User: The target is a putative zinc-finger domain-containing protein from Actinomycetota.
Target sequence: MTSFADDPCAKCEELLQPFLDRELNDAERVEAEAHLSLCSYCRKRYRFEEHLRRFVRQAVVEEMAPELKARLAALRTPLF
Starting antibody Fv, numbered sequentially along each chain: VH: DVQLQESGPGLVKPSQSLSLTCSVTGYSITSASVWNWIRQFPGNKLEWMGYIYFTGTTYYNPSLKNRVSITRDTSKNQFFLKLNSVTAEDTARYYCTRLKTIVMYWGQGTLVTVSA VL: DIVMTQSQKFMSTSVGDRVSITCKASQNVDDDVAWYQQKPGQSPKLLIYSASTRNTGVPDRFTGSGSGTDFTLTINNMKSEDLADYFCQQNDQKPWTFGAGTKLELK

In silico complex, binder last:
């Protein structure tokens, strides 16, 4: 397990997916955010991945057949 | 709430060293944040001087030509600025700041005048 | 070092106006630009980060735009409480650098 003291960029890469999934505990999230304050590369890496996830989610919703969208809305099931 | 308060002498003679303390309350300086010194000159120009990271690692503005050092005392929850060989051009308001994520929180600043 | 240039040192304005403050970076800084407001006797206050994202509690009359080298802070429907100094700052590369500031004044 990489630490922020040893290799902050490698640690931030390890935490990227859990960060975006909101699975980090408070200490991990705060440490990742502190490094994102310092490192434009990691900041851009996280932002790109977040945008990619948002784009993929939107594309999946838009490809649903209209009748399926209506059925899910009628069940009040939250979409992404 | 996290508070930052600068303290130190307001008057320093040329060629001596400027020493300032930032006292932090409400948050440990060893918890994840970036701890900076920034100064503001007469005429409002701002200059980032350097930081001490929550791990203790430091980074300094190269423009200060190794005159600057930033240290800390974790038991007192304080971090410090030392600037060597000052001249009148180092007269400024000195701020300590906390950078969390990309949001910066500023102390109130302390005026330091360098004059004979 | 990346130089951030605010070519307008002073701007005269009136309440209700739309005001645009410009900032030019000496090289590409992507969207890694912040805007700060400073009122007399106060510390700088973050308004905009990442070129266009408003900080919490900042009124939506403040908007940021631009990327690369050219950045703009716009104040729509200027209010008297907006009279202040405004600074741009890049945080793409260390050392982090600030513009010299633009002071908004009443006509």
């Amino acid at each position: 397990m990489t630490s922020f003291a040893d290799d902050p960029c490698a640690k931030c890469e390890e935490l990227l997916q859990p960060f975006l999934d909101r699975e980090l505990n408070d200490a991990e999230r705060v440490e990742a955010e502190a490094h994102l304050s310092l490192c434009s590369y990691c900041r851009k890496r996280y932002r790109f991945e977040e945008h990619l996830r948002r784009f993929v989610r939107q594309a999946v919703v838009e490809e649903m057949a209209p009748e399926l969208k209506a059925r899910l809305a009628a069940l009040r099931t939250p979409l992404f | 709430d996290v508070q930052l308060q600068e303290s130190g002498p307001g008057l320093v003679k040329p060629s001596q060293s400027l020493s300032l303390t930032c006292s932090v309350t409400g948050y440990s300086i060893t918890s994840a944040s970036v701890w900076n010194w920034i100064r503001q000159f007469p005429g409002n120009k701002l200059e980032w001087m350097g930081y001490i990271y929550f791990t203790g690692t430091t980074y300094y503005n190269p423009s200060l030509k190794n005159r600057v050092s930033i240290t800390r005392d974790t038991s007192k929850n304080q971090f410090f600025l030392k600037l060597n060989s000052v001249t009148a051009e180092d007269t400024a308001r000195y701020y300590c700041t906390r950078l969390k994520t990309i949001v910066m929180y500023w102390g109130q600043g302390t005026l330091v005048t360098v004059s004979a | 070092d990346i130089v951030m240039t605010q070519s307008q040192k002073f701007m005269s304005t009136s309440v209700g106006d739309r005001v645009s403050i410009t900032c030019k970076a000496s090289q590409n800084v992507d969207d890694d630009v912040a805007w700060y407001q400073q009122k007399p006797g106060q510390s700088p206050k973050l308004l905009i980060y990442s070129a266009s994202t408003r900080n919490t509690g900042v009124p939506d009359r403040f908007t940021g735009s631009g990327s690369g080298t050219d950045f703009t802070l716009t104040i729509n429907n200027m209010k008297s409480e907006d009279l202040a100094d405004y600074f741009c700052q890049q945080n793409d590369q260390k050392p982090w650098t600030f513009g010299a500031g633009t002071k908004l004044e009443l006509k």

Model: All structures and binding effects here are computed predictions, not measurements.

User: Does heavy T101L weaken binding, as a colleague suspects?

Model: No, predicted binding is far stronger, making this the baseline. Heavy Thr101 hydrogen-bonds to target Glu33. Leucine gives up that bond but still rests against Glu33, keeps the backbone hydrogen bond to Ser37, and reaches Leu36 and Phe80. Light Tyr49 also meets target Phe80. Covering this hydrophobic patch probably outweighs the lost bond.

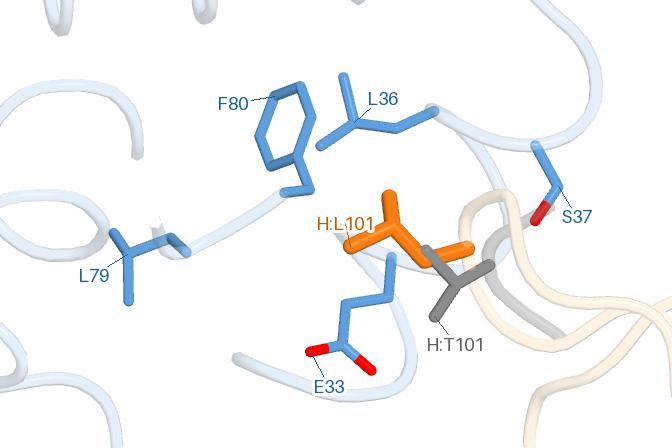
Heavy T101L near target Glu33, Leu36, Ser37 and Phe80, with the old side chain gray, the new one orange and target residues blue. The close-ups each come from a single predicted structure, whose polar contacts are dashed; the discussion ignores those that don't recur across predictions.

User: After light D31E/D32E/N91S, does binding go down?

Model: No, it is predicted to go up, and all three mutations carry forward. Light 31 keeps its salt bridge to target Arg47, and light 91 its backbone hydrogen bond to Arg43. Light Glu32 retains bridges to target Arg43 and Arg47 but now only packs against Lys44. Longer acids may suit this basic patch, though no single mutation can take the credit.

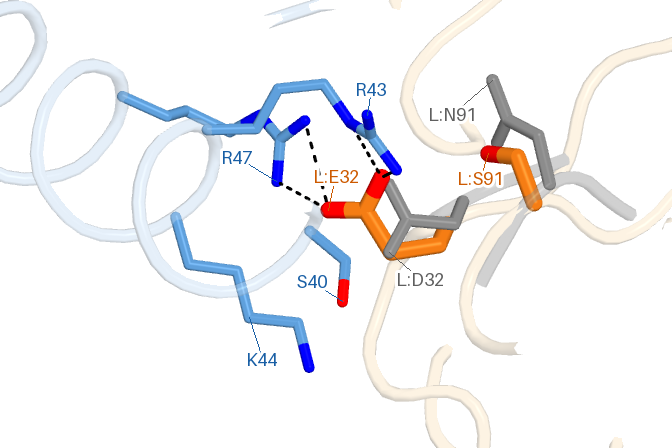
Light D32E and N91S near target Ser40, Arg43, Lys44 and Arg47.

User: Does heavy L99S/L101Y with light E31Q reduce affinity?

Model: Yes, predicted affinity falls sharply. Heavy Ser99 only grazes target Ser37, where leucine packs, and neutral light Gln31 loses the salt bridge to target Arg47. Heavy Tyr101 keeps leucine's contacts and adds a backbone hydrogen bond to target Glu33. The two losses are plausible causes, but the effects cannot be separated.

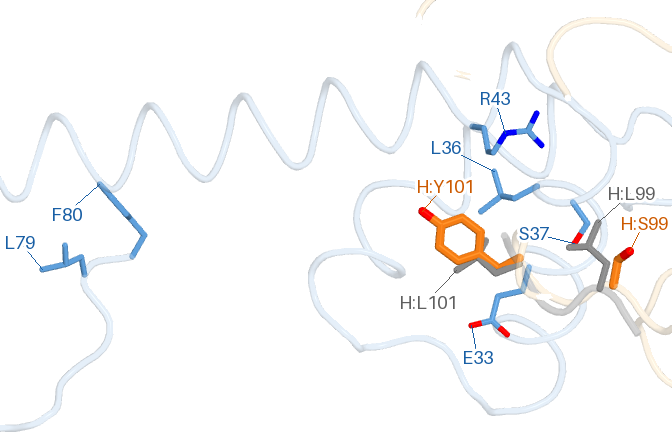
Heavy L101Y and L99S near target Glu33, Leu36, Ser37 and Phe80.

User: With heavy I102S, would the complex be more or less stable?

Model: Less stable, in the model. Heavy Ile102 lies against target Arg43, which serine hardly reaches. Arginine has a long hydrocarbon stem, and a larger nonpolar neighbor probably covers it better.

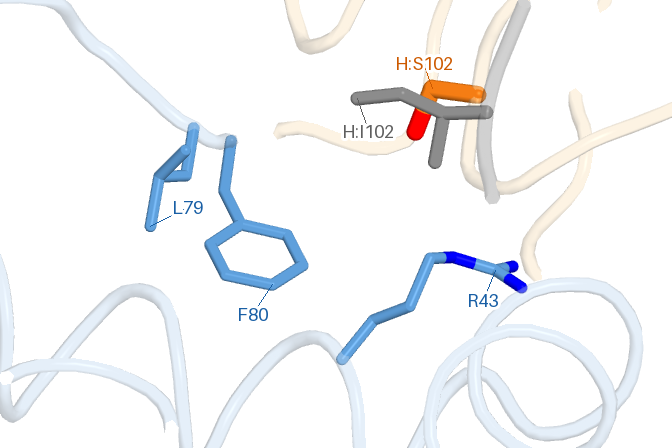
Heavy I102S near target Arg43, Leu79 and Phe80.

User: Does heavy L99T bind better or worse than the baseline?

Model: Worse, by prediction. Threonine, like serine earlier, makes only glancing contact with target Ser37. This time the mutation stands alone, which suggests that this CDR-H3 position needs leucine's reach.

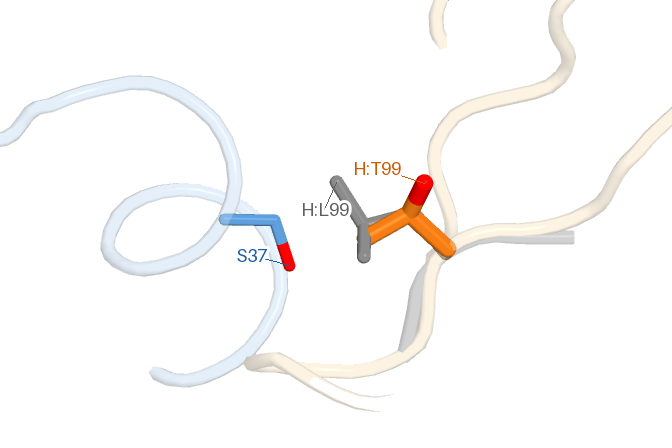
Heavy L99T beside target Ser37.

User: Does light Y49I bind more tightly?

Model: No, about as tightly in the model, so tyrosine stays. Neither residue holds a steady target contact at this framework position, so tyrosine's earlier contact with target Phe80 seems intermittent. Light Thr53 gains packing and a hydrogen bond to Phe80's backbone, without evident benefit.

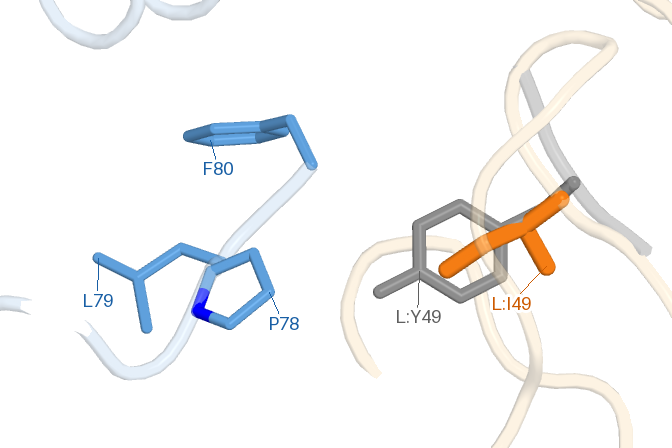
Light Y49I near target Pro78, Leu79 and Phe80.

User: Is it true that heavy F54L binds more poorly?

Model: Yes, that is the prediction. Heavy Phe54 lies against target Glu31 and Ala34, whereas leucine touches Val30 and Ala34. Heavy Tyr53 also loses its hydrogen bond to the backbone of target His35, although light Glu32 gains contact with target Ser40. A broad ring may cover this helix surface better.

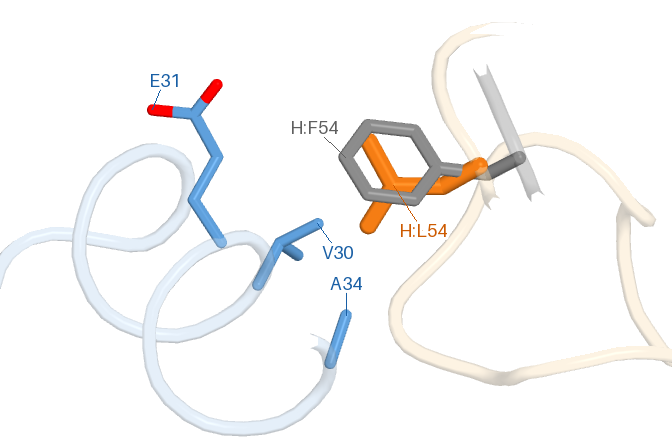
Heavy F54L near target Val30, Glu31 and Ala34.

User: Does binding drop after heavy Y51D/Y53V/L101Y?

Model: Yes, predicted binding drops steeply. In the baseline, heavy Tyr51 and Tyr53 both press on target Leu38, and heavy Leu101 on target Leu36. The variant cannot be placed reliably, so its contacts are unknown. Removing two rings and putting a charge near Leu38 could be costly, but that is inference.

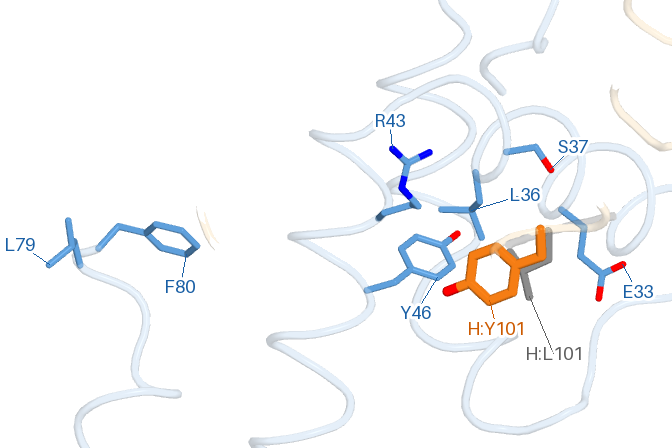
Heavy L101Y near target Glu33, Leu36, Ser37 and Phe80.

User: Does heavy A32T/S33L/Y51F lower affinity?

Model: Yes, computed affinity is much lower. Heavy Thr32 keeps alanine's contact with target Val30 and adds a hydrogen bond to its backbone, while heavy Phe51 still meets target Leu38. Heavy Leu33 loses serine's faint contact with target Ala34, and heavy Phe54 leaves target Glu31. Larger CDR-H1 residues might shift the loop, but no one mutation can be blamed.

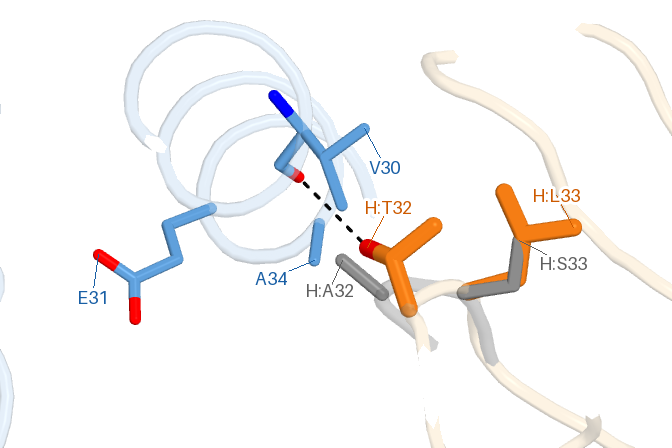
Heavy A32T and S33L near target Val30, Glu31 and Ala34.

User: Would light D92E make the complex more or less stable?

Model: Predicted stability is about equal, so aspartate stays. Both acids hydrogen-bond to target Ser40 through backbone and side chain, and both form a salt bridge with Lys44. The extra length appears to add nothing.

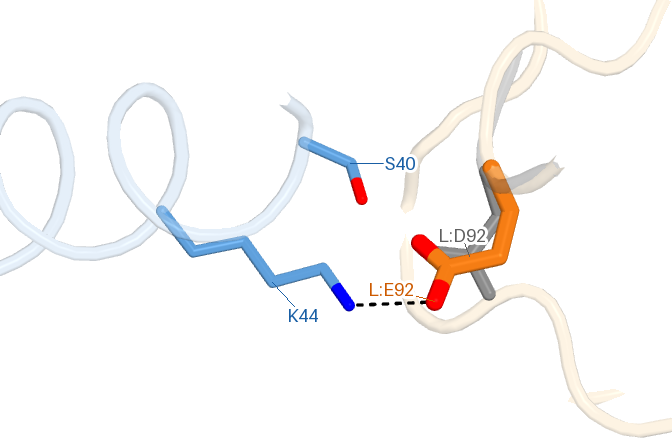
Light D92E near target Ser40 and Lys44.

User: Is heavy S33A better or worse than the baseline?

Model: Worse; modelled binding declines. Serine and alanine both just brush target Ala34, so the contacts do not explain this. The hydroxyl may help shape CDR-H1.

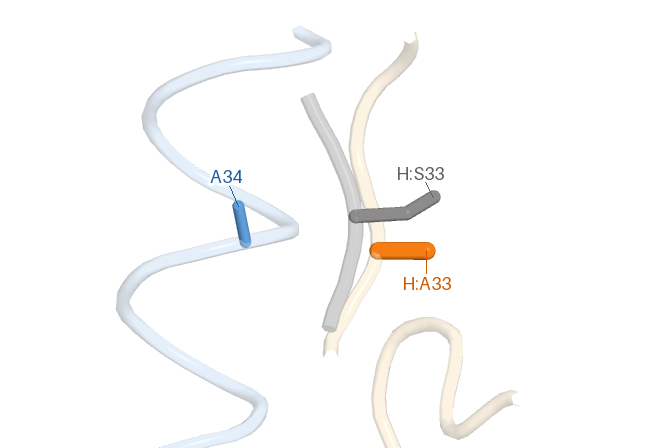
Heavy S33A beside target Ala34.

User: Does heavy Y53K bind more tightly?

Model: Yes, predicted binding is tighter, and this becomes the baseline. Lysine keeps tyrosine's contact with target Leu38 but loses Ala34 and the hydrogen bond to His35's backbone. Meanwhile heavy Val34 gains target Ala34, heavy Phe54 gains target Val30, and light Glu32 gains target Ser40. Lysine forms no salt bridge, so the benefit may come from a slimmer side chain letting its neighbors settle closer.

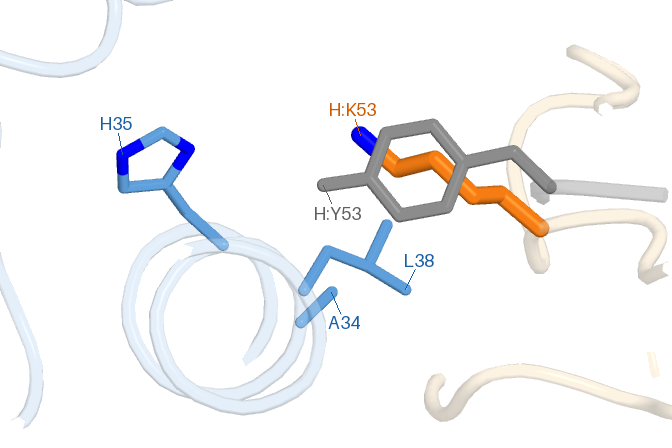
Heavy Y53K near target Ala34, His35 and Leu38.

User: Is my colleague correct that heavy A32F binds more poorly?

Model: Yes, far more poorly in the prediction. Both residues touch target Val30, and the ring finds no new partner. The contacts alone do not explain the drop, though there may be little room here.

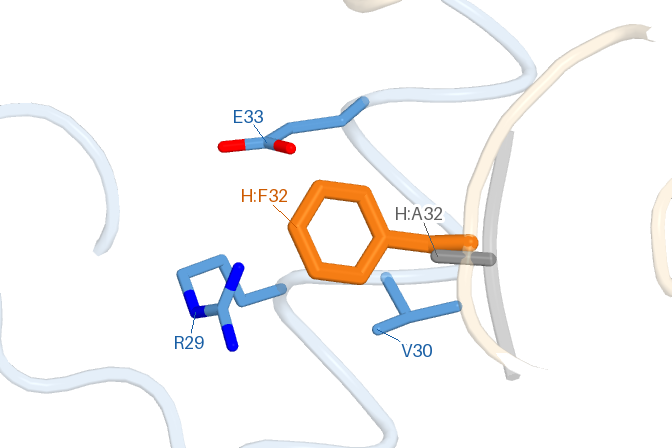
Heavy A32F near target Arg29, Val30 and Glu33.

User: After heavy V34A/F54Y/L101S, does binding go down?

Model: Yes, predicted binding falls a long way. Heavy 34 loses target Ala34 but keeps Leu38, and heavy 54 loses target Val30 and Ala34, keeping only Glu31. Heavy Ser101 hydrogen-bonds to target Glu33, as the original threonine does, but leaves Leu36 and Phe80. Heavy Ile102 also loses target Phe80. New hydrogen bonds from heavy Ile102 to target Ser37 and light Ser91 to target Arg43 apparently cannot offset so much lost packing, though each mutation's share is unknown.

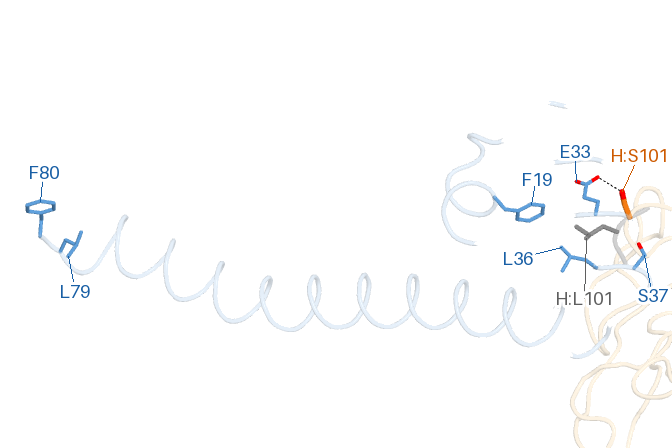
Heavy L101S near target Glu33, Leu36, Ser37 and Phe80.

User: Does light E32Y reduce affinity?

Model: Yes, predicted affinity is greatly reduced. Light Glu32 forms salt bridges with target Arg43 and Arg47. Tyrosine packs against Arg43 and Lys44 and hydrogen-bonds to Lys44's backbone, but has no charge to keep those bridges. Heavy Ile102 also loses target Arg43, and light Ser50 its packing against target Arg47. The acid probably anchors this region.

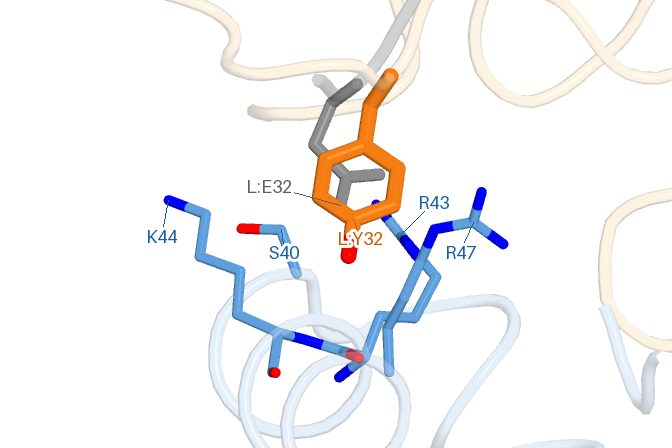
Light E32Y near target Ser40, Arg43, Lys44 and Arg47.

User: Which design is best overall?

Model: The one combining heavy Y53K/T101L with light D31E/D32E/N91S. It is predicted to bind far better than the starting antibody, with a confidently modelled interface.
Its sequence: VH: DVQLQESGPGLVKPSQSLSLTCSVTGYSITSASVWNWIRQFPGNKLEWMGYIKFTGTTYYNPSLKNRVSITRDTSKNQFFLKLNSVTAEDTARYYCTRLKLIVMYWGQGTLVTVSA VL: DIVMTQSQKFMSTSVGDRVSITCKASQNVDEEVAWYQQKPGQSPKLLIYSASTRNTGVPDRFTGSGSGTDFTLTINNMKSEDLADYFCQQSDQKPWTFGAGTKLELK

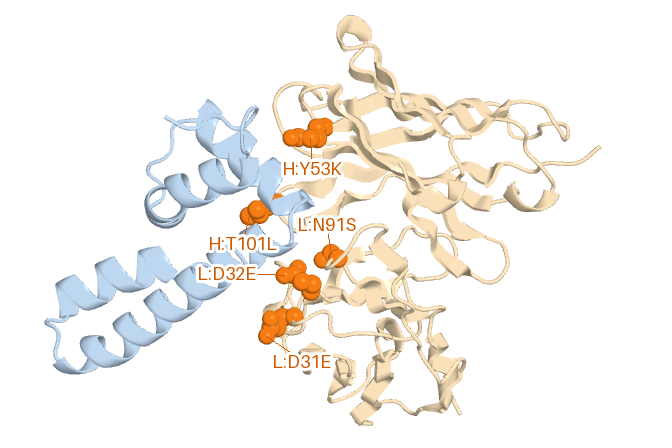
The whole final complex, with the target pale blue, the binder pale orange and side chains that differ from the start as orange spheres.

User: What does this target want from a binder?

Model: The predictions favor nonpolar packing from the heavy chain and acids from the light chain.

In CDR-H3, they favor leucine at heavy 101 against target Leu36 and Phe80, leucine at heavy 99 against target Ser37, and isoleucine at heavy 102 against target Arg43. Target Leu38 is surrounded by heavy Val34, Tyr51 and Lys53 and light Lys94 and Trp96, with lysine preferred to tyrosine at heavy 53. Heavy Phe54 covers target Val30, Glu31 and Ala34, while heavy Ala32 and Ser33 are best left as they are.

The target's Arg43, Lys44 and Arg47 favor acidic partners: light Glu32 for the arginines, and light Asp30 and either acid at light 92 for the lysine.

The predictions argue against small polar residues at heavy 99, 101 and 102, bulk at heavy 32, leucine at heavy 54, and trading the charge at light 32 for a ring. An extra hydrogen bond is not enough reason to give up packing or salt bridges here.